# Side-chain changes in a nanobody against an FxLYD domain-containing protein

Target, the FxLYD domain-containing protein from Lentilactobacillus parafarraginis: MKTIRFKQTKNDYGYKTYSANVKNTTDFSFKSFSVNVKLLNANKTVIDTQPIFINDWDKGQTNRFEFTTNKRFSNYNIVKDLVD

Starting nanobody, numbered sequentially along the chain: QVQLQESGGGLVQAGGSLRLSCTASGRTFSTYAFGWFRQAPGKDREFVAAINRYGISLDNAGSVKGRFTISRDNAKNTVYLQMNSLKPEDTAVYYCAATPGNGGRNSRYYFYWGQGTQVTVSS

In silico complex, binder last:
Amino acid sequence: MKTIRFKQTKNDYGYKTYSANVKNTTDFSFKSFSVNVKLLNANKTVIDTQPIFINDWDKGQTNRFEFTTNKRFSNYNIVKDLVD
Amino acid sequence: QVQLQESGGGLVQAGGSLRLSCTASGRTFSTYAFGWFRQAPGKDREFVAAINRYGISLDNAGSVKGRFTISRDNAKNTVYLQMNSLKPEDTAVYYCAATPGNGGRNSRYYFYWGQGTQVTVSS
């Protein structure tokens, strides 16, 4: 999976929203698509898991990947979940 | 698996108020985000309001700004839509939707949907 670069787009009293616009560059359209964003601290420990879920993600279509957290993290990994 | 049931719809005069409820079955209500959508006859389904798992709401659709308020009560597994200053153009079937993700203004971000409740606002 290619690297997805999240940017902070909102801060609601310490609840920060991180967003990325992601194009479906595969040869497939997905009825449902899911990934988990694992948030890591400085010691590379997973401190939170943030699901991202999108229905009807057609080939070539751009959708917003987004999560909101009040936890402080240093990095993240994106782990593919089940897709249909 | 989550099942959603809307209630609280009905007939109301313009200027009136209604509170819609959406009760969720299942184990993980507190980790889900919720949205309200509506669909008038012959029109596309439109976003109304959304609330994330932390109880933080998105700005509502412009057509209902300042009049509708989304909230949630995790102890009752229920999401509410308080609708004030109702107008005839608010007439629609209102749908509750849920997702384990962050939600959003697009219906594609929601996995579970209720059957809808009718709201009719007479002039």

All structures and binding effects described here were computed, and none was measured.

1. The first variant carried I56G, P100V and R108K. In the starting binder, I56 of CDR2 rested on target D12 and Y15, and P100 of CDR3 grazed target P51. R108, also in CDR3, lay against target I54 and hydrogen-bonded to Q61 and, backbone to backbone, to N55. The variant was a much poorer predicted binder and had no reliable pose. Glycine's lack of a side chain may have cost important packing, but the three effects could not be separated.

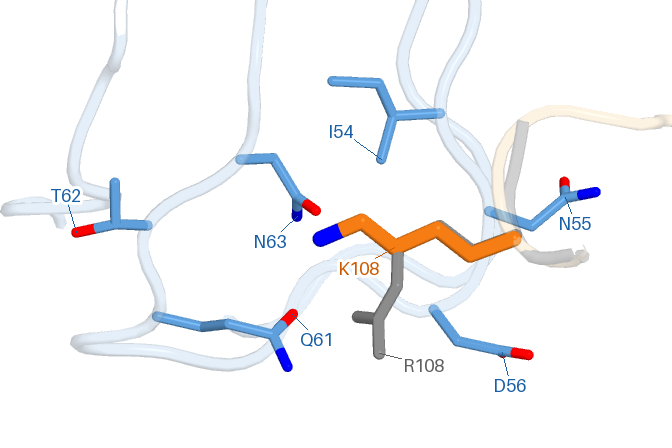
R108K overlaid on the starting pose near target I54, N55 and Q61, with the old side chain gray, the new one orange and target residues blue. Each close-up shows one of several predicted models, with close polar atoms joined by dashes; some don't hold up in repeat predictions, and the text doesn't count them.

2. Next came I56T, G101N and Y109F. Binder I56 contacted target D12 and Y15, while in CDR3, G101 brushed target P51 and Y109 packed against target I54 and hydrogen-bonded to the R64 backbone. The predicted effect was strongly negative, and no dependable complex emerged. A more polar residue at 56, a less flexible backbone at 101 or the missing hydroxyl at 109 could each have contributed.

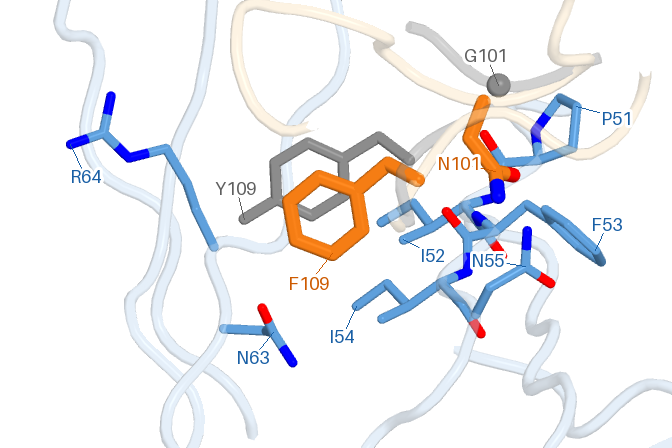
Y109F and G101N overlaid on the starting pose, with target P51, I54 and R64.

3. This variant combined S57D, R108N and Y109W. Binder S57, in CDR2, had no consistent partner; R108 engaged target I54, N55 and Q61, and Y109 engaged target I54 and R64. It was a poorer predicted binder, so the starting design remained the current lead. D57 only grazed target K10, N108 hydrogen-bonded to the target's N55 backbone, and W109 hydrogen-bonded to target N63 and leaned on R64. Both CDR3 positions had let go of target I54, suggesting that the new contacts did not repay the lost nonpolar packing.

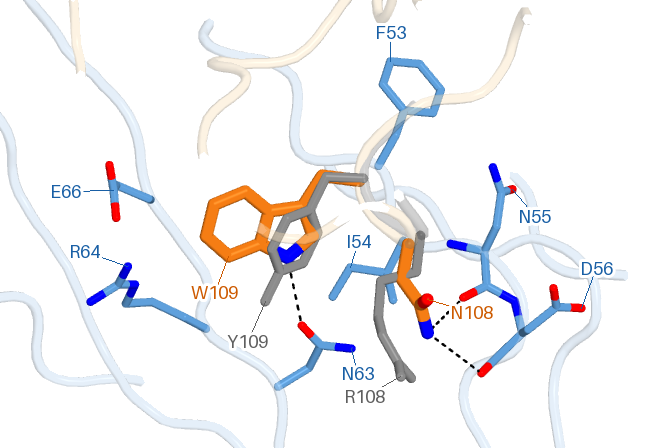
R108N and Y109W with target I54, N55, N63 and R64.

4. S107E altered a CDR3 serine that made no lasting contact with the target. The predicted effect was large and negative, with no trustworthy pose. The contacts did not explain this, although a longer, charged side chain might have disturbed the loop's shape.

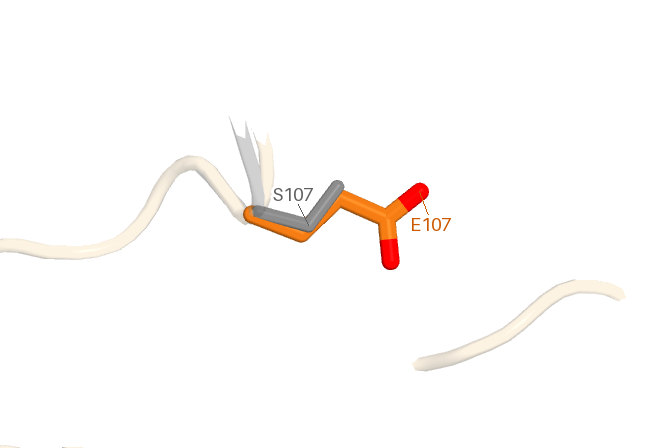
S107E overlaid on the starting pose, with no target residue near enough to be drawn.

5. P100I, R108K and F111M were all in CDR3. Binder P100 skimmed target P51, R108 contacted target I54, N55 and Q61, and F111 sat against target F53. This variant was a better predicted binder and became the current lead, carrying all three mutations forward. I100 now packed against target P51, and M111 kept the contact with target F53. K108 retained the hydrogen bonds to target N55 and Q61, with its packing shifted from I54 to N55. Fuller nonpolar contact at P51 was a plausible benefit, though no mutation could be credited individually.

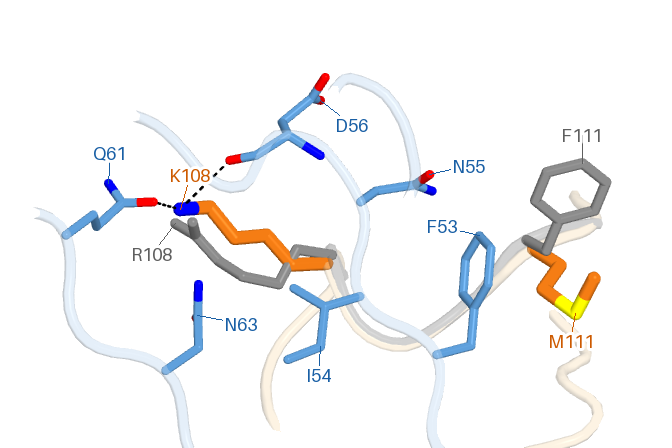
R108K and F111M with target F53, I54, N55 and Q61.

6. T99Y, Y109N and M111F were applied to the new lead. There, CDR3 residue T99 lightly touched target F53, Y109 packed against target I54, and M111 lay on target F53. The result was a far poorer predicted binder whose placement was uncertain. Tyrosine at 99 might have crowded F53, and polar asparagine seemed an unlikely partner for I54. Phenylalanine at 111 had been accommodated in the starting design, making it a less obvious suspect.

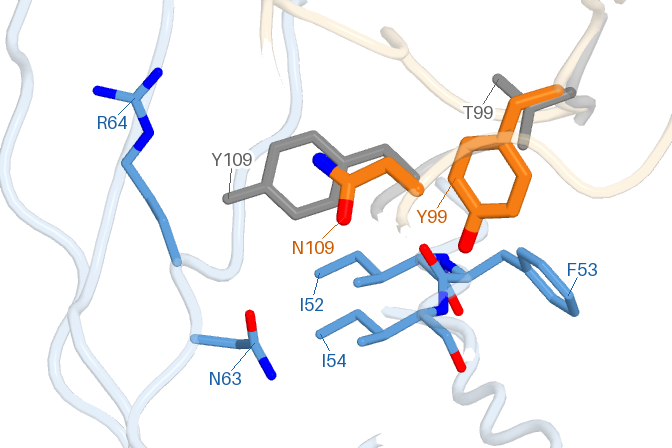
Y109N and T99Y overlaid on the lead's pose, with target F53 and I54.

7. The mutations here were R53Q, Y54R and I100T. In CDR2, binder R53 hydrogen-bonded to target Q50, while Y54 packed against target Y15 and T68 and hydrogen-bonded to the T68 backbone. Binder I100 covered target P51. The predicted effect was sharply negative, and the complex could not be modelled with confidence. Three working contacts had been altered together, so the loss of the aromatic ring at 54 was only one possible cause.

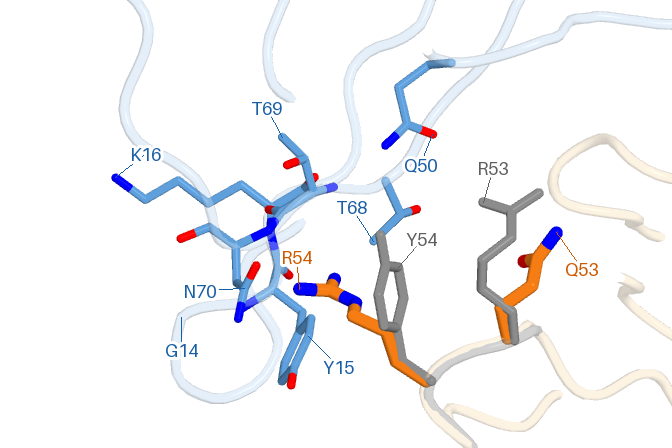
Y54R and R53Q overlaid on the lead's pose, with target Y15, Q50 and T68.

8. I56G was tested alone, removing the binder side chain that rested on target D12 and Y15. This made a much poorer predicted binder, without a credible pose. Isoleucine probably supplied a needed hydrophobic surface beside the target's Y15 ring, though glycine may also have loosened CDR2. The same mutation might therefore have been enough to account for the result of variant 1.

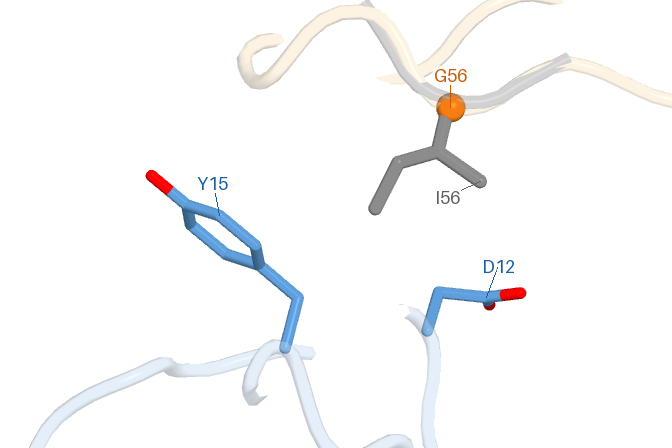
I56G overlaid on the lead's pose, with target D12 and Y15.

9. M111Y exchanged the binder methionine lying against target F53 for tyrosine. The predicted effect was strongly negative, and no reliable pose was found. An aromatic ring alone was unlikely to be the problem, since phenylalanine had packed here in the starting design. The extra hydroxyl may have lacked room or a hydrogen-bonding partner at this nonpolar contact.

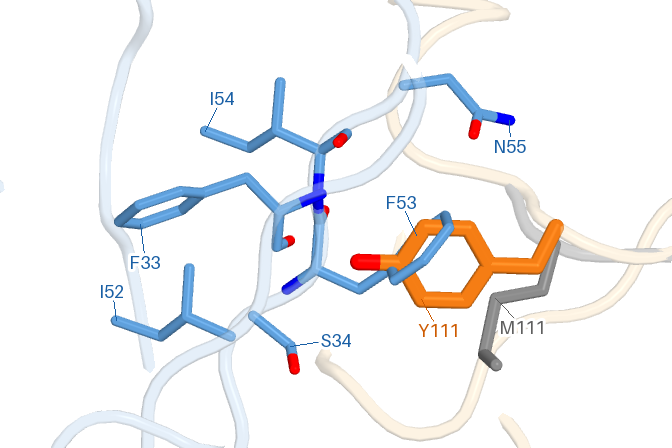
M111Y overlaid on the lead's pose, with target F33, F53 and N55.

10. I56Y placed a large aromatic residue where the binder's isoleucine met target D12 and Y15. The variant proved a far poorer predicted binder, and its position on the target was unresolved. Because both removing and enlarging this side chain had been unfavorable, the site seemed to call for a particular size and shape.

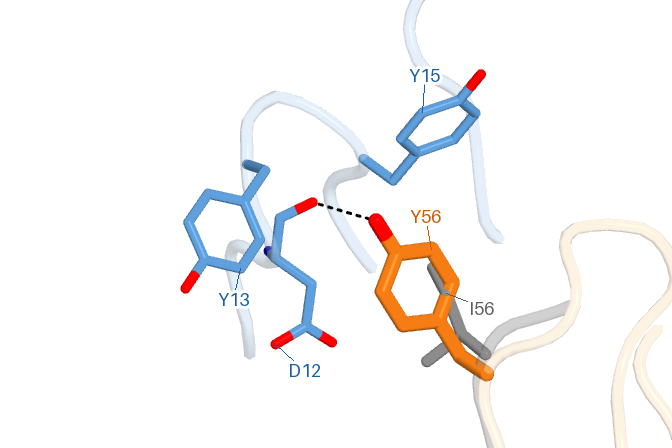
I56Y with target D12, Y13 and Y15.

11. I100T, on its own, changed the binder residue packed against target P51. The predicted effect was heavily negative. T100 still packed against P51, so the contacts alone did not account for the drop. Threonine is branched like isoleucine but smaller and more polar, and it may have offered the proline ring a less suitable surface.

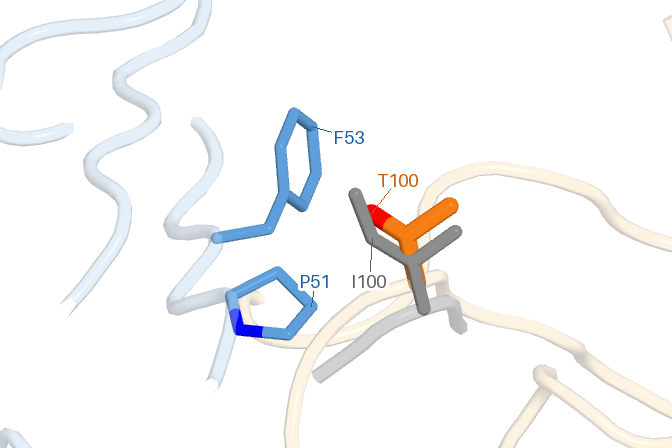
I100T with target P51 and F53.

12. I56K introduced a positive charge at the binder position adjoining target D12 and Y15. It gave a much poorer predicted binder and no convincing pose. Lysine could in principle have paired with the acidic D12, but nothing indicated such a benefit. Compact hydrophobic packing apparently mattered more here than complementary charge.

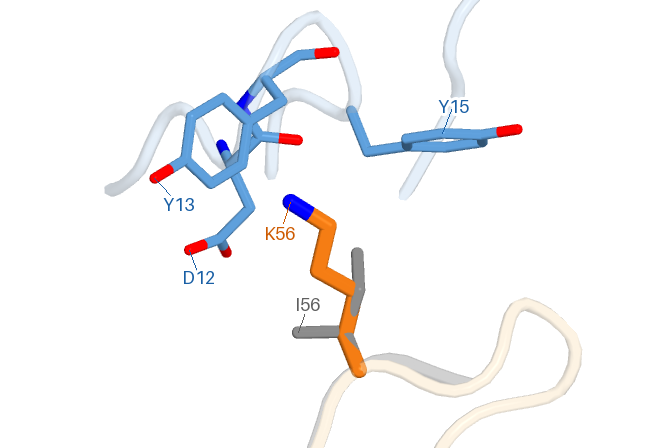
I56K overlaid on the lead's pose, with target D12, Y13 and Y15.

13. This variant joined Y54L, I56G and K108Y. Binder Y54 engaged target Y15 and T68, I56 engaged target D12 and Y15, and K108 packed on target N55 and hydrogen-bonded to N55 and Q61. The predicted effect was markedly negative. The nanobody adopted a different pose, with L54 against target R64 and E66, G56 skimming target F53 and N55, and Y108 lacking a stable partner. The shift probably reflected lost anchors in both loops, though I56G had been very unfavorable even alone.

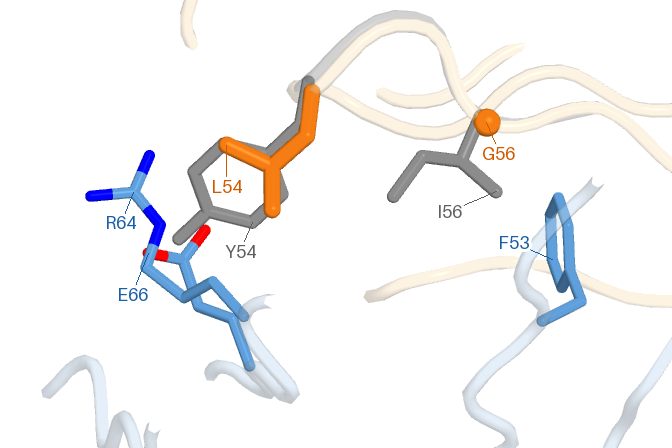
Y54L and I56G, with the earlier binder overlaid on the new pose beside target F53, R64 and E66.

14. Y109L replaced the binder tyrosine that packed against target I54. The variant was a better predicted binder and became the current lead, adding L109 to I100, K108 and M111. Leucine kept the I54 contact, while neighboring binder K108 gained packing against target D56 and gave up its hydrogen bond to Q61. A smaller aliphatic side chain may have fitted I54 more closely and allowed the loop to settle toward D56.

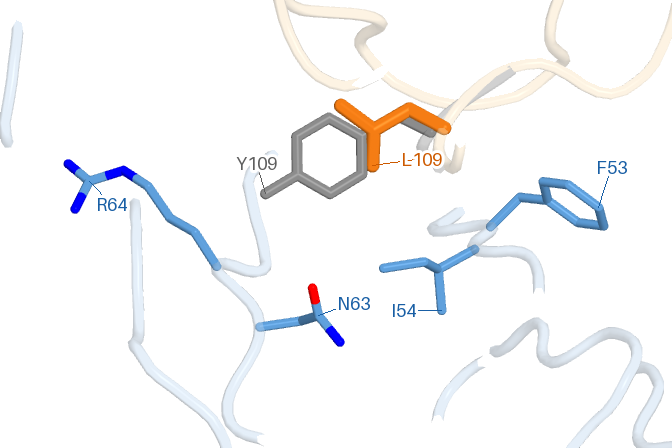
Y109L with target F53, I54, N63 and R64.

15. L58A, K108S and M111F followed. Binder L58, in CDR2, had no persistent target contact, and M111 rested on target F53. K108 lay along target I54, N55 and D56, with hydrogen bonds to the backbones of the latter two. The predicted effect was strongly negative, leaving no dependable pose. Serine was probably too short to reproduce lysine's packing, although the other two mutations could have shared responsibility.

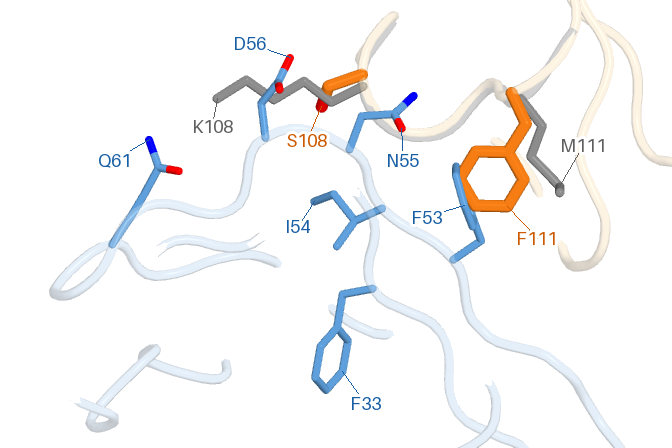
K108S and M111F overlaid on the lead's pose, with target F53, I54, N55 and D56.

16. Y54T, G101Y and N106Y were made together. In the current lead, Y54 packed against target Y15 and T68 and hydrogen-bonded to Q50 and the T68 backbone. In CDR3, binder G101 and N106 only brushed target P51 and N63, respectively. The combination was a far poorer predicted binder that could not be placed reliably. Threonine presumably lacked tyrosine's reach, and the two added rings may have crowded CDR3, but neither explanation was isolated.

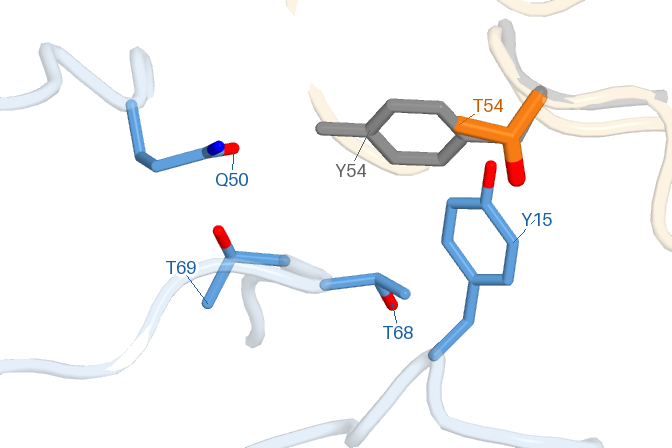
Y54T overlaid on the lead's pose, with target Y15, Q50 and T68.

17. Y110R changed a CDR3 residue whose backbone hydrogen-bonded to target N55. The predicted effect was large and negative, and no confident model of the complex resulted. Arginine has the same backbone groups, so that contact did not explain the loss. The tyrosine ring may have helped hold the loop in a shape that allowed the bond.

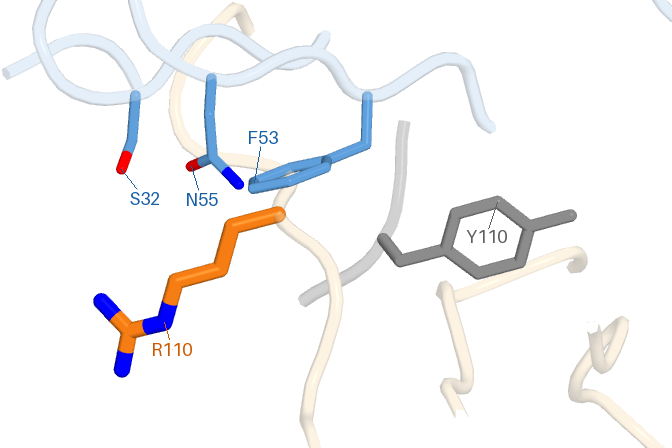
Y110R overlaid on the lead's pose, with target S32, F53 and N55.

18. N106F, L109S and M111E made up this variant. Binder N106 grazed target N63, while L109 and M111 packed against target I54 and F53, respectively. It was a much poorer predicted binder, with no settled pose. Putting a small polar residue and an acid against two hydrophobic target side chains was a likely cause, though the part played by F106 remained unknown.

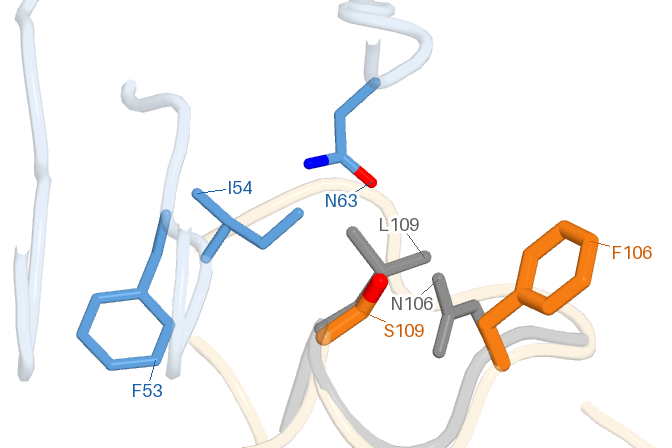
L109S and N106F overlaid on the lead's pose, with target F53, I54 and N63.

19. I100L, G101Y and K108Q were introduced in CDR3. Binder I100 packed against target P51, G101 lightly touched the same proline, and K108 ran along target I54, N55 and D56. The predicted effect was sharply negative, and the pose was uncertain. Tyrosine may not have fitted in glycine's space, but leucine's different branching or the loss of lysine's charge near D56 could also have mattered.

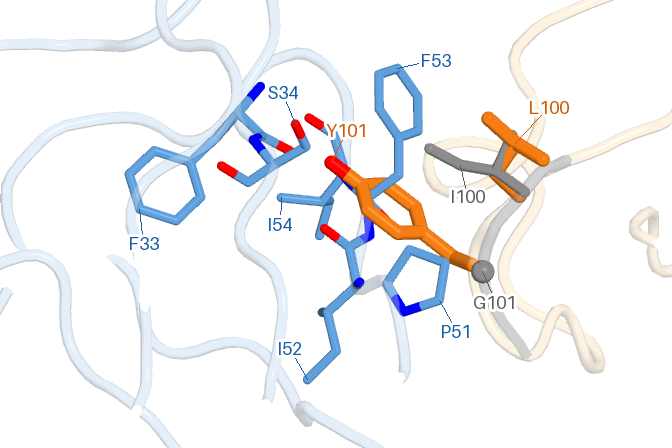
G101Y and I100L overlaid on the lead's pose, with target P51, F53 and I54.

The best design overall was variant 14, which carried P100I, R108K, Y109L and F111M. It was a far better predicted binder than the starting nanobody, and its interface was modelled with confidence.

Its sequence: QVQLQESGGGLVQAGGSLRLSCTASGRTFSTYAFGWFRQAPGKDREFVAAINRYGISLDNAGSVKGRFTISRDNAKNTVYLQMNSLKPEDTAVYYCAATIGNGGRNSKLYMYWGQGTQVTVSS

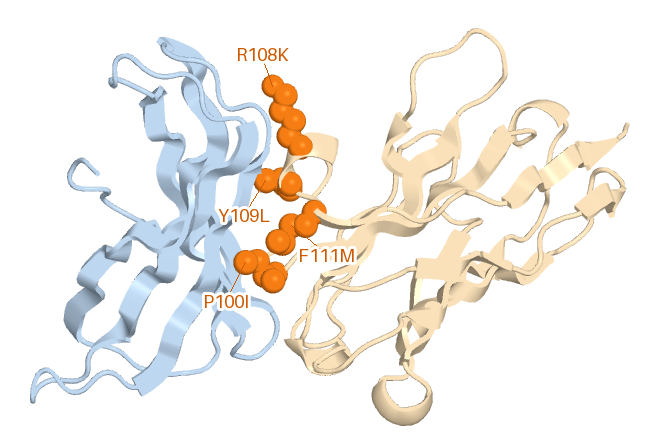
The whole final complex, with the target pale blue, the binder pale orange and side chains that differ from the start as orange spheres.

The predictions favored a binder that met the target's strands with well-fitted nonpolar side chains, supported by backbone hydrogen bonds. In CDR2, they favored compact, hydrophobic I56 against target D12 and Y15. Beside it, binder Y54 supplied a ring for target Y15 and T68 and hydrogen bonds to Q50 and T68, while binder R53 also bonded to Q50. Neither was mutated alone, so their individual importance was less certain.

In CDR3, the preferred arrangement placed I100 on target P51, L109 on target I54 and M111 on target F53. The long side chain of binder K108 lay along target I54 through D56, and the backbones of K108 and Y110 bonded to target N55. Binder N102, never varied, packed against target E66 and F67 and hydrogen-bonded to T68. Of the four retained mutations, only Y109L was shown to improve predicted binding by itself.

The clearest changes to avoid, according to the predictions, were glycine, tyrosine or lysine at binder position 56, threonine at 100 and tyrosine at 111. Glutamate at 107 and arginine at 110 were also strongly disfavored, so even side chains with no evident target contact could not be assumed free to change.